How can a binder cover a surface where oily, flexible methionines lie among charged lysines and arginines? It has to fit the nonpolar patches without burying a charge that has no partner. That is the problem posed by this site, built from helices and loops, on a putative zinc ribbon domain-containing protein.

The target's sequence is: MDQTTKQMCESCGMPTDDKTSSKFDTRYCIYCQDQNTRVLKSKKEVREGSIQAAMRLMNKSRKEAEKMADEMMSKLPRWQTQKRIS

The starting binder, a nanobody, is: DVQLVESGGGLVQAGGSLRLSCAASGFTIYYYYMYWGRQAPGKGREWVSGIWAAIGFIAYASSVKGRFTISRDNAKNTLYLQMNNLKPEDTALYYCAKLKGPIFEVKNPDDYAYWGQGTQVTVSS

This is the structural model for those sequences.
């Protein structure tokens, strides 16, 4: 189960495999890159989803959830200022 | 397939310490967002602390920050919660959990996570 190449979506951090990697760009998962249109979710969309998760799962206020979402996203390659392997 | 087994609970006096363990099987904890929750008598589940080792992300509920430390051992595929300076309000059944999918798609945590059976922590004055 874990012996294949294991990598993480550069947009949302979800671990990917043959089933969950985008067929268009393996740097991204099928949740972040639409498999019909090839369009990537925007920064705003990923950020809002992460804010909602922190509020619902972690019981954070929206203000706290925004801070957490920004901190989490800052650690993912797509949202950094450069494109290189971390 | 996915199994989570908590241990390390017990009865302790206020000010004391306990270390909880969560042995995971069926998946590798390093890659997934993992968390501890707790349920006090007569209350719903409350998120306590989470770790996403692969991206180096750790977070705590404000009520436990500075007293509790989440950590893991990759070789044992085990999650830990070190609880120091325990208070009576920390009394609860403690669970570890693993999300079923991406964090940004969580709508209802009860349907989107696997939970263990829990381990009881009781803090007396």
């Amino acid at each position: 189960m874990d012996q294949t190449t294991k990598q993480m979506c550069e947009s949302c951090g979800m671990p990917t495999d043959d089933k969950t990697s985008s067929k268009f760009d393996t740097r991204y998962c099928i949740y972040c890159q639409d498999q019909n249109t090839r369009v990537l979710k925007s920064k705003k969309e990923v950020r809002e989803g992460s804010i909602q998760a922190a509020m619902r799962l972690m019981n954070k206020s929206r203000k706290e959830a925004e801070k957490m979402a920004d901190e989490m996203m800052s650690k993912l390659p797509r949202w950094q200022t450069q494109k290189r392997i971390s | 397939d996915v199994q989570l087994v908590e241990s390390g609970g017990g009865l302790v006096q206020a000010g004391g310490s306990l270390r909880l363990s969560c042995a995971a099987s069926g998946f590798t904890i390093y890659y997934y967002y993992m968390y501890w929750g707790r349920q006090a008598p007569g209350k719903g589940r409350e998120w306590v602390s989470g770790i996403w080792a692969a991206i180096g992300f750790i977070a705590y509920a404000s009520s436990v920050k500075g007293r509790f430390t989440i950590s893991r051992d990759n070789a044992k595929n085990t999650l830990y919660l070190q609880m120091n300076n325990l208070k009576p309000e920390d009394t609860a059944l403690y669970y570890c959990a693993k999300l079923k999918g991406p964090i940004f798609e969580v709508k209802n945590p009860d349907d989107y996570a696997y939970w263990g059976q829990g381990t009881q922590v009781t803090v007396s004055s």

Numbering runs sequentially along each chain and follows no antibody scheme. All structures and binding outcomes here are computed predictions, not measurements.

In the binder's CDR3, K107 grazes target R56, and D110 has no lasting contact. Do K107→G and D110→E make the binder stickier? No, it is predicted to be less sticky, so the starting design remains the current lead. G107 still grazes R56 and E110 finds no partner, leaving the loss unexplained by contacts.

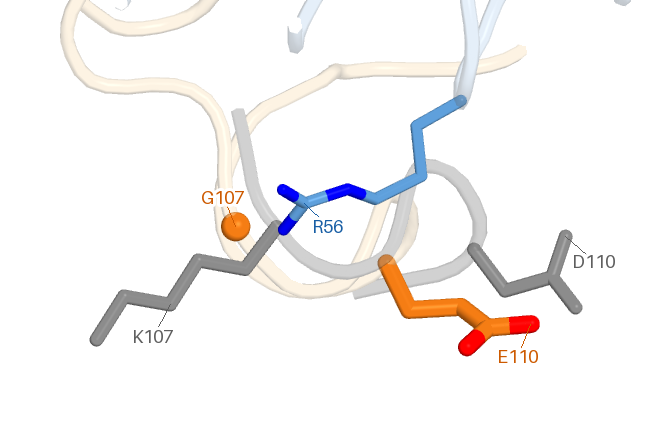
K107→G and D110→E near target R56, with old side chains gray, new ones orange and target residues blue. In every panel, a dashed line is a polar contact in that particular model; the description keeps to bonds found in a majority of the models.

Also in CDR3, L99 brushes target L57, while P102 rests on target M14 and Y31. Does the binder attach better after L99→I and P102→T? No, it is expected to attach far less well. I99 packs against M14 and L57, and binder I103 gains target S50 and A53, but T102 loses M14 and binder P109 leaves L57. The loop may have shifted into a poorer fit.

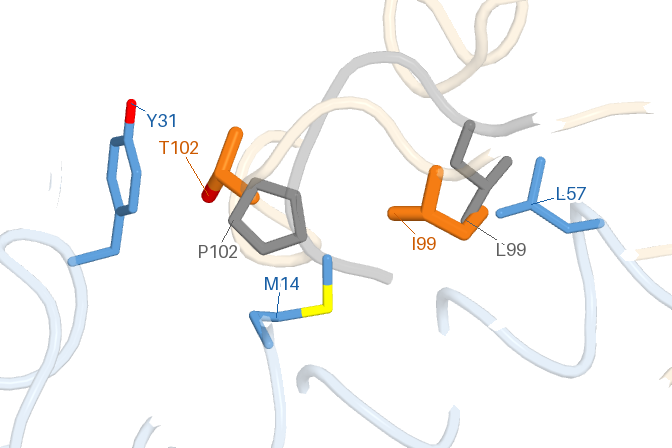
L99→I and P102→T with target M14, Y31 and L57.

CDR2's W52 lies against target G13 and M72, and CDR3's E105 against target Y31. Do W52→G and E105→R give better affinity than the current lead has? No, predicted affinity is far poorer, and no reliable bound structure emerges. Removing the large indole could leave a hollow, though this round cannot separate the two changes.

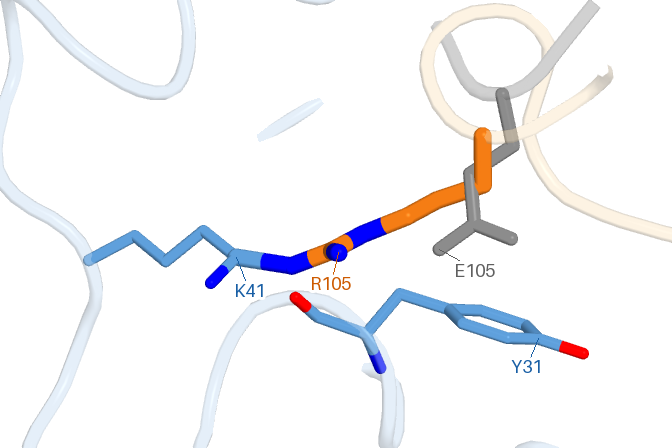
E105→R with target Y31 and K41.

A54 in CDR2 touches target M8, and P102 sits on target M14 and Y31. Does pairing A54→G with P102→G improve or worsen binding? It greatly worsens predicted binding, and the binder's placement becomes uncertain. Two new glycines plausibly loosen the loops, making them costlier to order against the target.

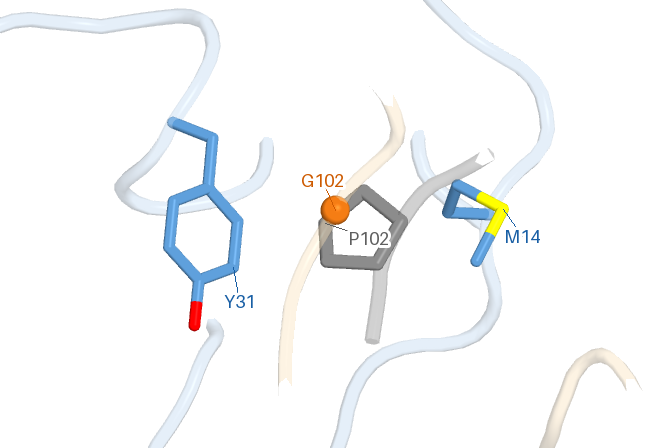
P102→G with target M14 and Y31.

P102→Y alone replaces that proline, seated on target M14 and Y31, with an aromatic residue. Is this variant a stronger binder? No, it is predicted to be weaker. Y102 keeps both partners and adds target C12, so lost contact is not the explanation. Proline's compact ring and restricted backbone may suit this spot better.

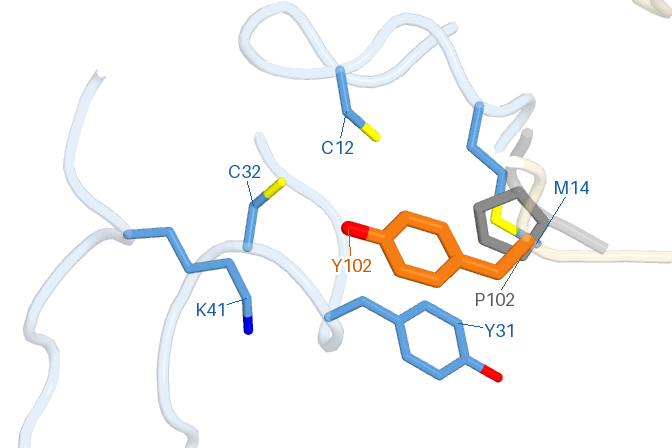
P102→Y among target C12, M14, Y31, C32 and K41.

CDR2's G56 just reaches target K75. Does G56→D, together with P102→G at the contact with target M14 and Y31, make the binder stickier? No, it is modelled as far less sticky, with no dependable docking. Every variant lacking P102 has fallen behind, which suggests the proline matters and leaves the aspartate's own effect unknown.

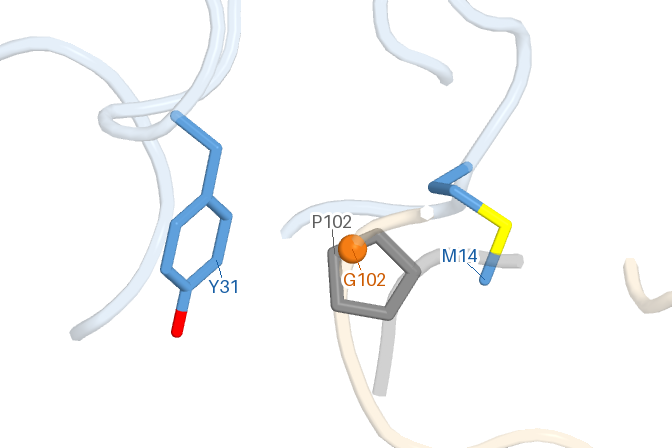
P102→G beside target M14 and Y31.

Binder L99 makes only glancing contact with target L57. Does the binder attach better after L99→T? No, it is predicted to attach less well. The shorter, polar threonine has no steady hold on the target. Both threonine and the earlier isoleucine branch close to the backbone, so leucine may better support the base of CDR3.

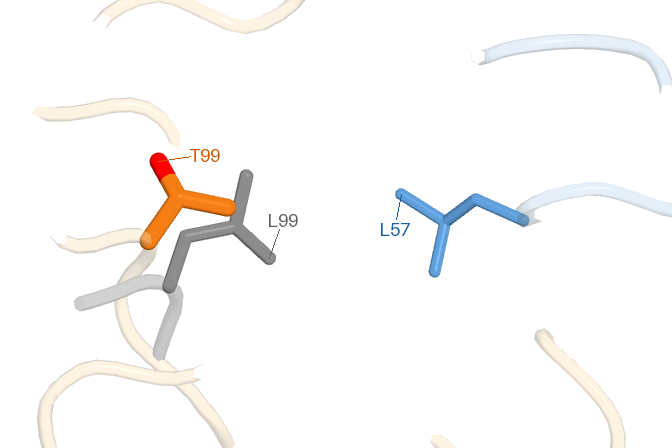
L99→T near target L57.

CDR3's V106 packs against target A53 and forms a backbone hydrogen bond with target R56, which K107 skims. Do V106→A and K107→D give better affinity? No, computed affinity is far poorer, and the complex cannot be placed with confidence. Alanine offers less nonpolar surface, perhaps weakening the grip on this helix, and an acid near R56 brings no evident rescue.

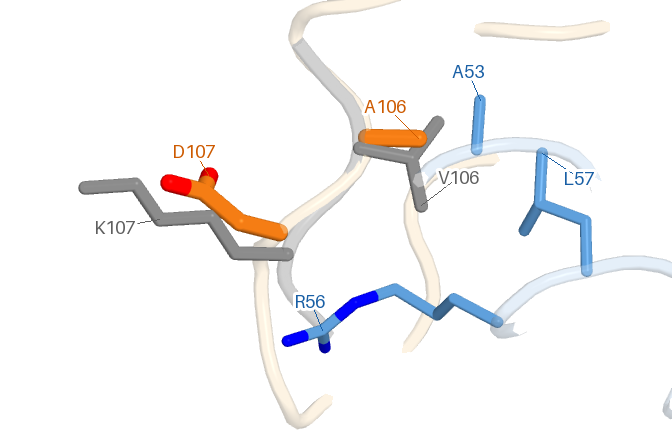
V106→A and K107→D with target A53, R56 and L57.

CDR2's I55 lightly touches target M8, M72, K75 and L76, as K107 does target R56. Do I55→Q and K107→N improve or worsen binding? They sharply worsen predicted binding, leaving no trustworthy arrangement to inspect. A polar amide may suit the mostly oily surroundings of I55 poorly, although losing the lysine could also contribute.

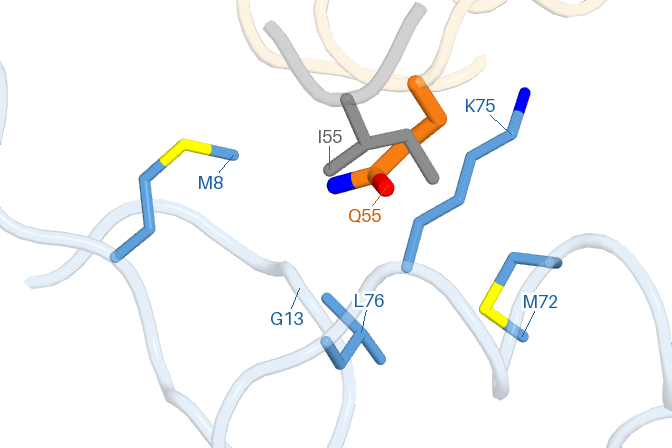
I55→Q among target M8, G13, M72, K75 and L76.

CDR2's F57 leans on target M68 and M72, and P102 on target M14 and Y31. Is the variant with F57→L and P102→G a stronger binder? No, it is predicted to be much weaker, with no convincing binding mode. Aromatic rings pair well with methionine, but every pairing with P102→G fares this way, so leucine cannot be singled out.

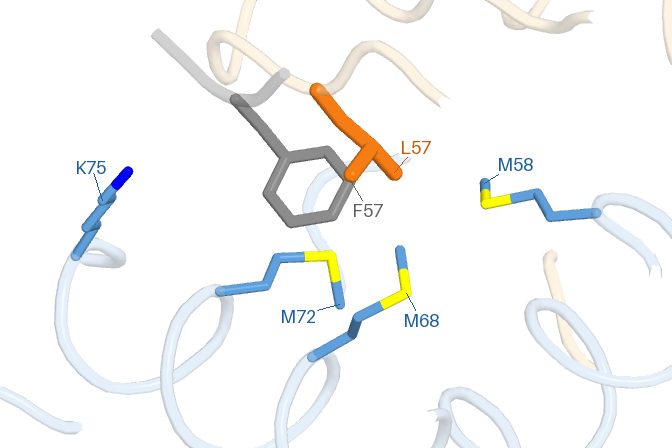
F57→L with target M58, M68, M72 and K75.

The binder's own Y31, in CDR1, rests on target K6 and P15, while E105 meets the target's Y31. Do Y31→D and E105→R make the binder stickier? Yes, it is predicted to be stickier, and both changes enter the current lead. D31 forms a salt bridge with K6 and R105 packs against target Y31, though binder A54 loses target M8. The new charge pair could help, as could arginine's liking for aromatic rings, but neither is isolated. That R105 is tolerated also points to W52→G as the likelier cause of the earlier drop.

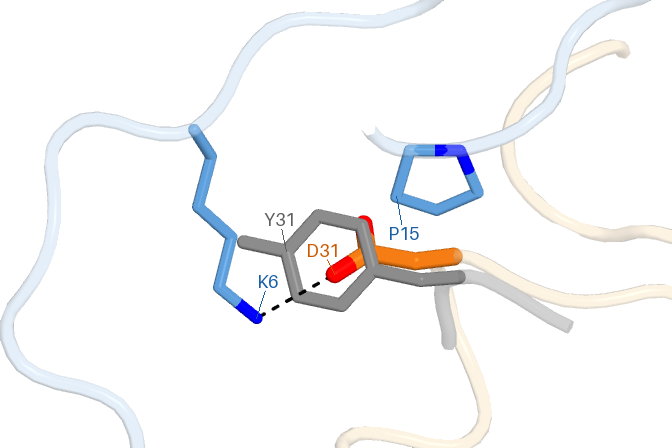
Binder Y31→D with target K6 and P15.

In this lead, CDR3's I103 touches target M72, and R105 lies on target Y31. Does the binder attach better after I103→F and R105→H? No, it is expected to attach far less well. F103 spreads over target S50, A53, L57, M58 and M72, and H105 keeps Y31, but framework Y60 loses its backbone hydrogen bond to target K60. These contacts do not reveal which change is responsible.

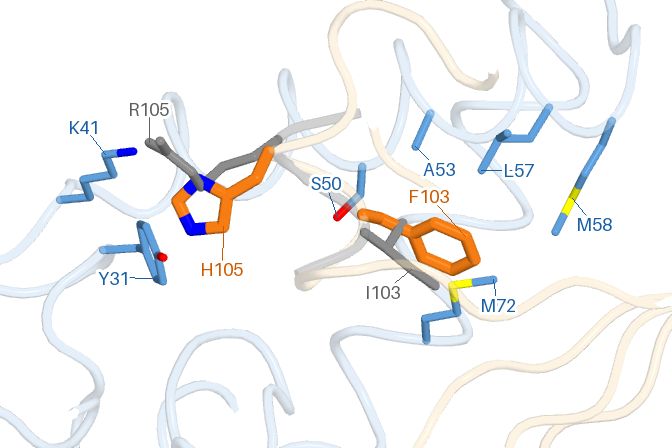
I103→F and R105→H with target Y31, K41, S50, A53, L57, M58 and M72.

G101 in CDR3 scarcely meets target M14. Does G101→H give better affinity than the current lead has? No, predicted affinity is far poorer. Histidine packs against target Y31 and hydrogen-bonds to it, but binder P102 loses that same residue, Y35 loses target L57, and Y60 loses its bond to target K60. A side chain here probably displaces its neighbors.

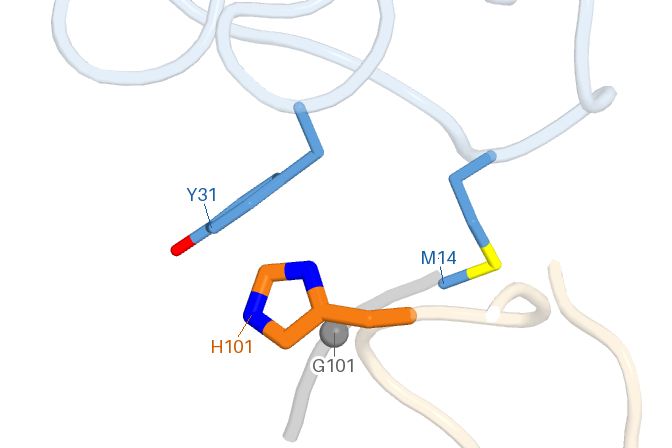
G101→H with target M14 and Y31.

In CDR1, D31 pairs with target K6, and Y35 rests on target L57. Do D31→I and Y35→H improve or worsen binding? They greatly worsen modelled binding. I31 trades the salt bridge for contact with target P15, and H35 has no steady partner. Binder K107 gains a backbone hydrogen bond to target R56, while V106 leaves target A53. Either lost CDR1 interaction could be costly.

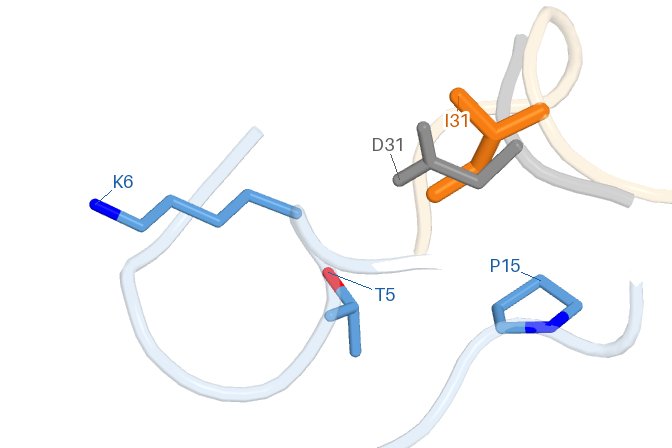
D31→I with target T5, K6 and P15.

CDR1's Y32 lies against target P15. Is the Y32→G variant a stronger binder? No, it is predicted to be far weaker. Glycine hardly reaches P15, and binder Y33 loses target M58, although framework W47 gains target L57. The tyrosine ring likely both covers the proline and steadies CDR1.

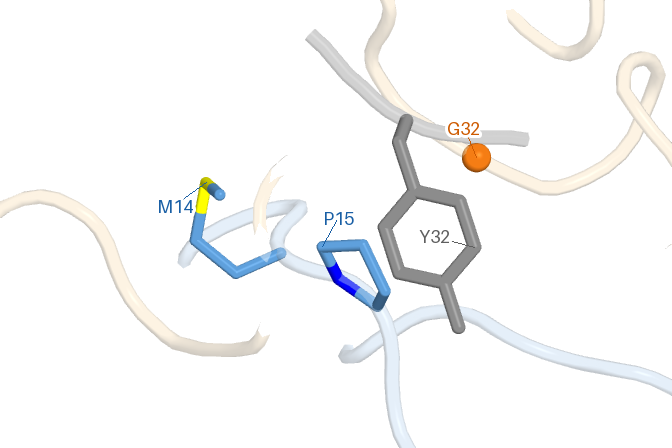
Y32→G with target M14 and P15.

Binder I103 still rests on target M72. Does I103→F by itself make the binder stickier? Yes, it is predicted to be stickier, and it becomes the current lead. F103 contacts target S50, A53, A54, M58 and M72, while binder Y33 and W47 gain target L57. The larger ring seems to fill a mostly nonpolar recess between helices. The earlier F103 variant differs only in carrying H105, so its setback traces to replacing arginine with histidine.

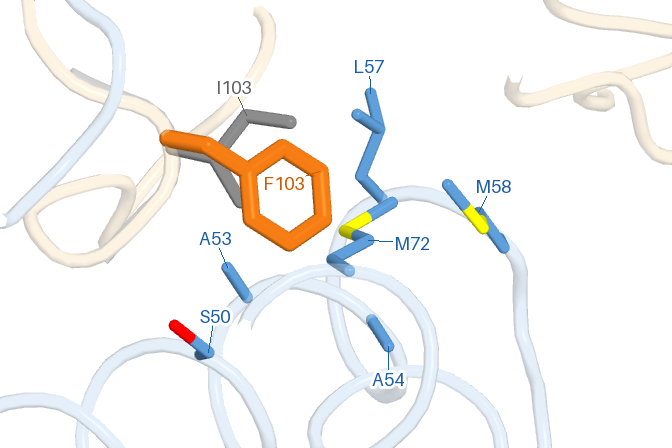
I103→F among target S50, A53, A54, L57, M58 and M72.

With D31 paired to target K6 and F103 in that recess, does the binder attach better after D31→V and F103→I? No, it is expected to attach far less well, and its position is unresolved. Restoring isoleucine undoes the previous gain, but I103 had a defined fit alongside D31, so valine probably does harm of its own.

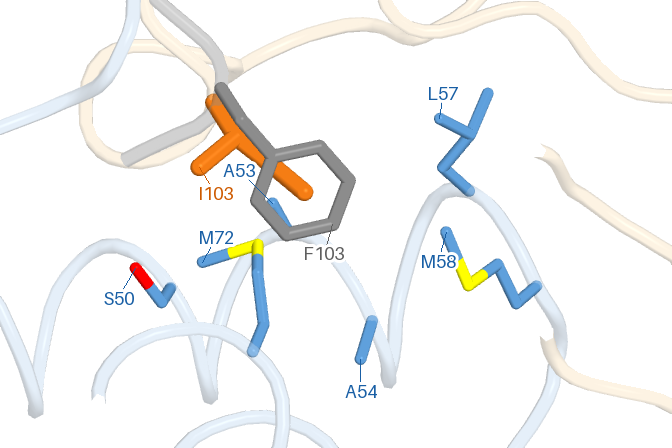
F103→I among target S50, A53, A54, L57, M58 and M72.

CDR1's F27 has no lasting target contact, and D31 holds its salt bridge to target K6. Do F27→I and D31→Y give better affinity? Yes, predicted affinity is better, and both changes are kept. Binder Y31 hydrogen-bonds to the backbone of K6 and packs against target K6, M8 and P15, while binder A54 regains M8. The salt bridge thus appears dispensable. I27 has no steady contact either; it may help position CDR1, but its share is unknown.

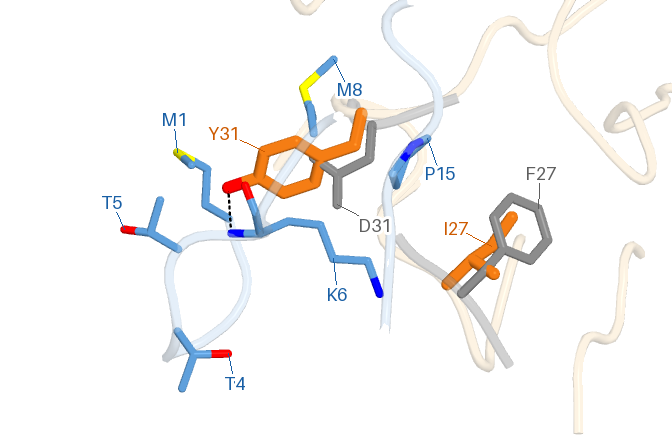
D31→Y and F27→I with target M1, T4, T5, K6, M8 and P15.

This last lead is the best design overall, predicted to bind far better than the start and with a confidently modelled interface. Its net changes are F27→I, I103→F and E105→R, with position 31 back at tyrosine.

Its sequence is: DVQLVESGGGLVQAGGSLRLSCAASGITIYYYYMYWGRQAPGKGREWVSGIWAAIGFIAYASSVKGRFTISRDNAKNTLYLQMNNLKPEDTALYYCAKLKGPFFRVKNPDDYAYWGQGTQVTVSS

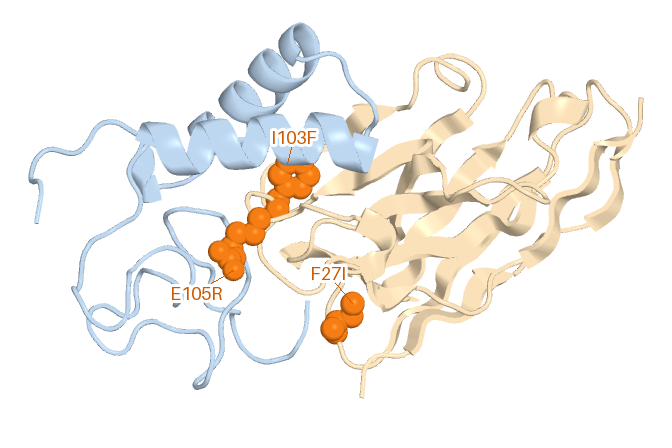
The final complex, with the target pale blue, the binder pale orange and side chains that differ from the start as orange spheres.

What, then, does this target want from a binder? The predictions favor aromatic and nonpolar side chains on loops that hold their shape. In CDR3, that means a small G101, a rigid P102 against target M14 and Y31, phenylalanine at 103 between the helices, and arginine over histidine at 105, flanked by L99 and V106. In CDR1, they favor Y32 on target P15 and, at 31, a residue capable of a polar bond with target K6, either tyrosine or aspartate.

Binder Y35, W52, I55 and F57 also look worth keeping, though they are tested only in paired changes. Binder Y33, W47, Y60, F104 and P109 carry much of the remaining modelled interface and are never varied. The predictions discourage replacing packing residues with glycine, adding bulk at 101 or 102, and assuming that extra contacts alone mean a better fit.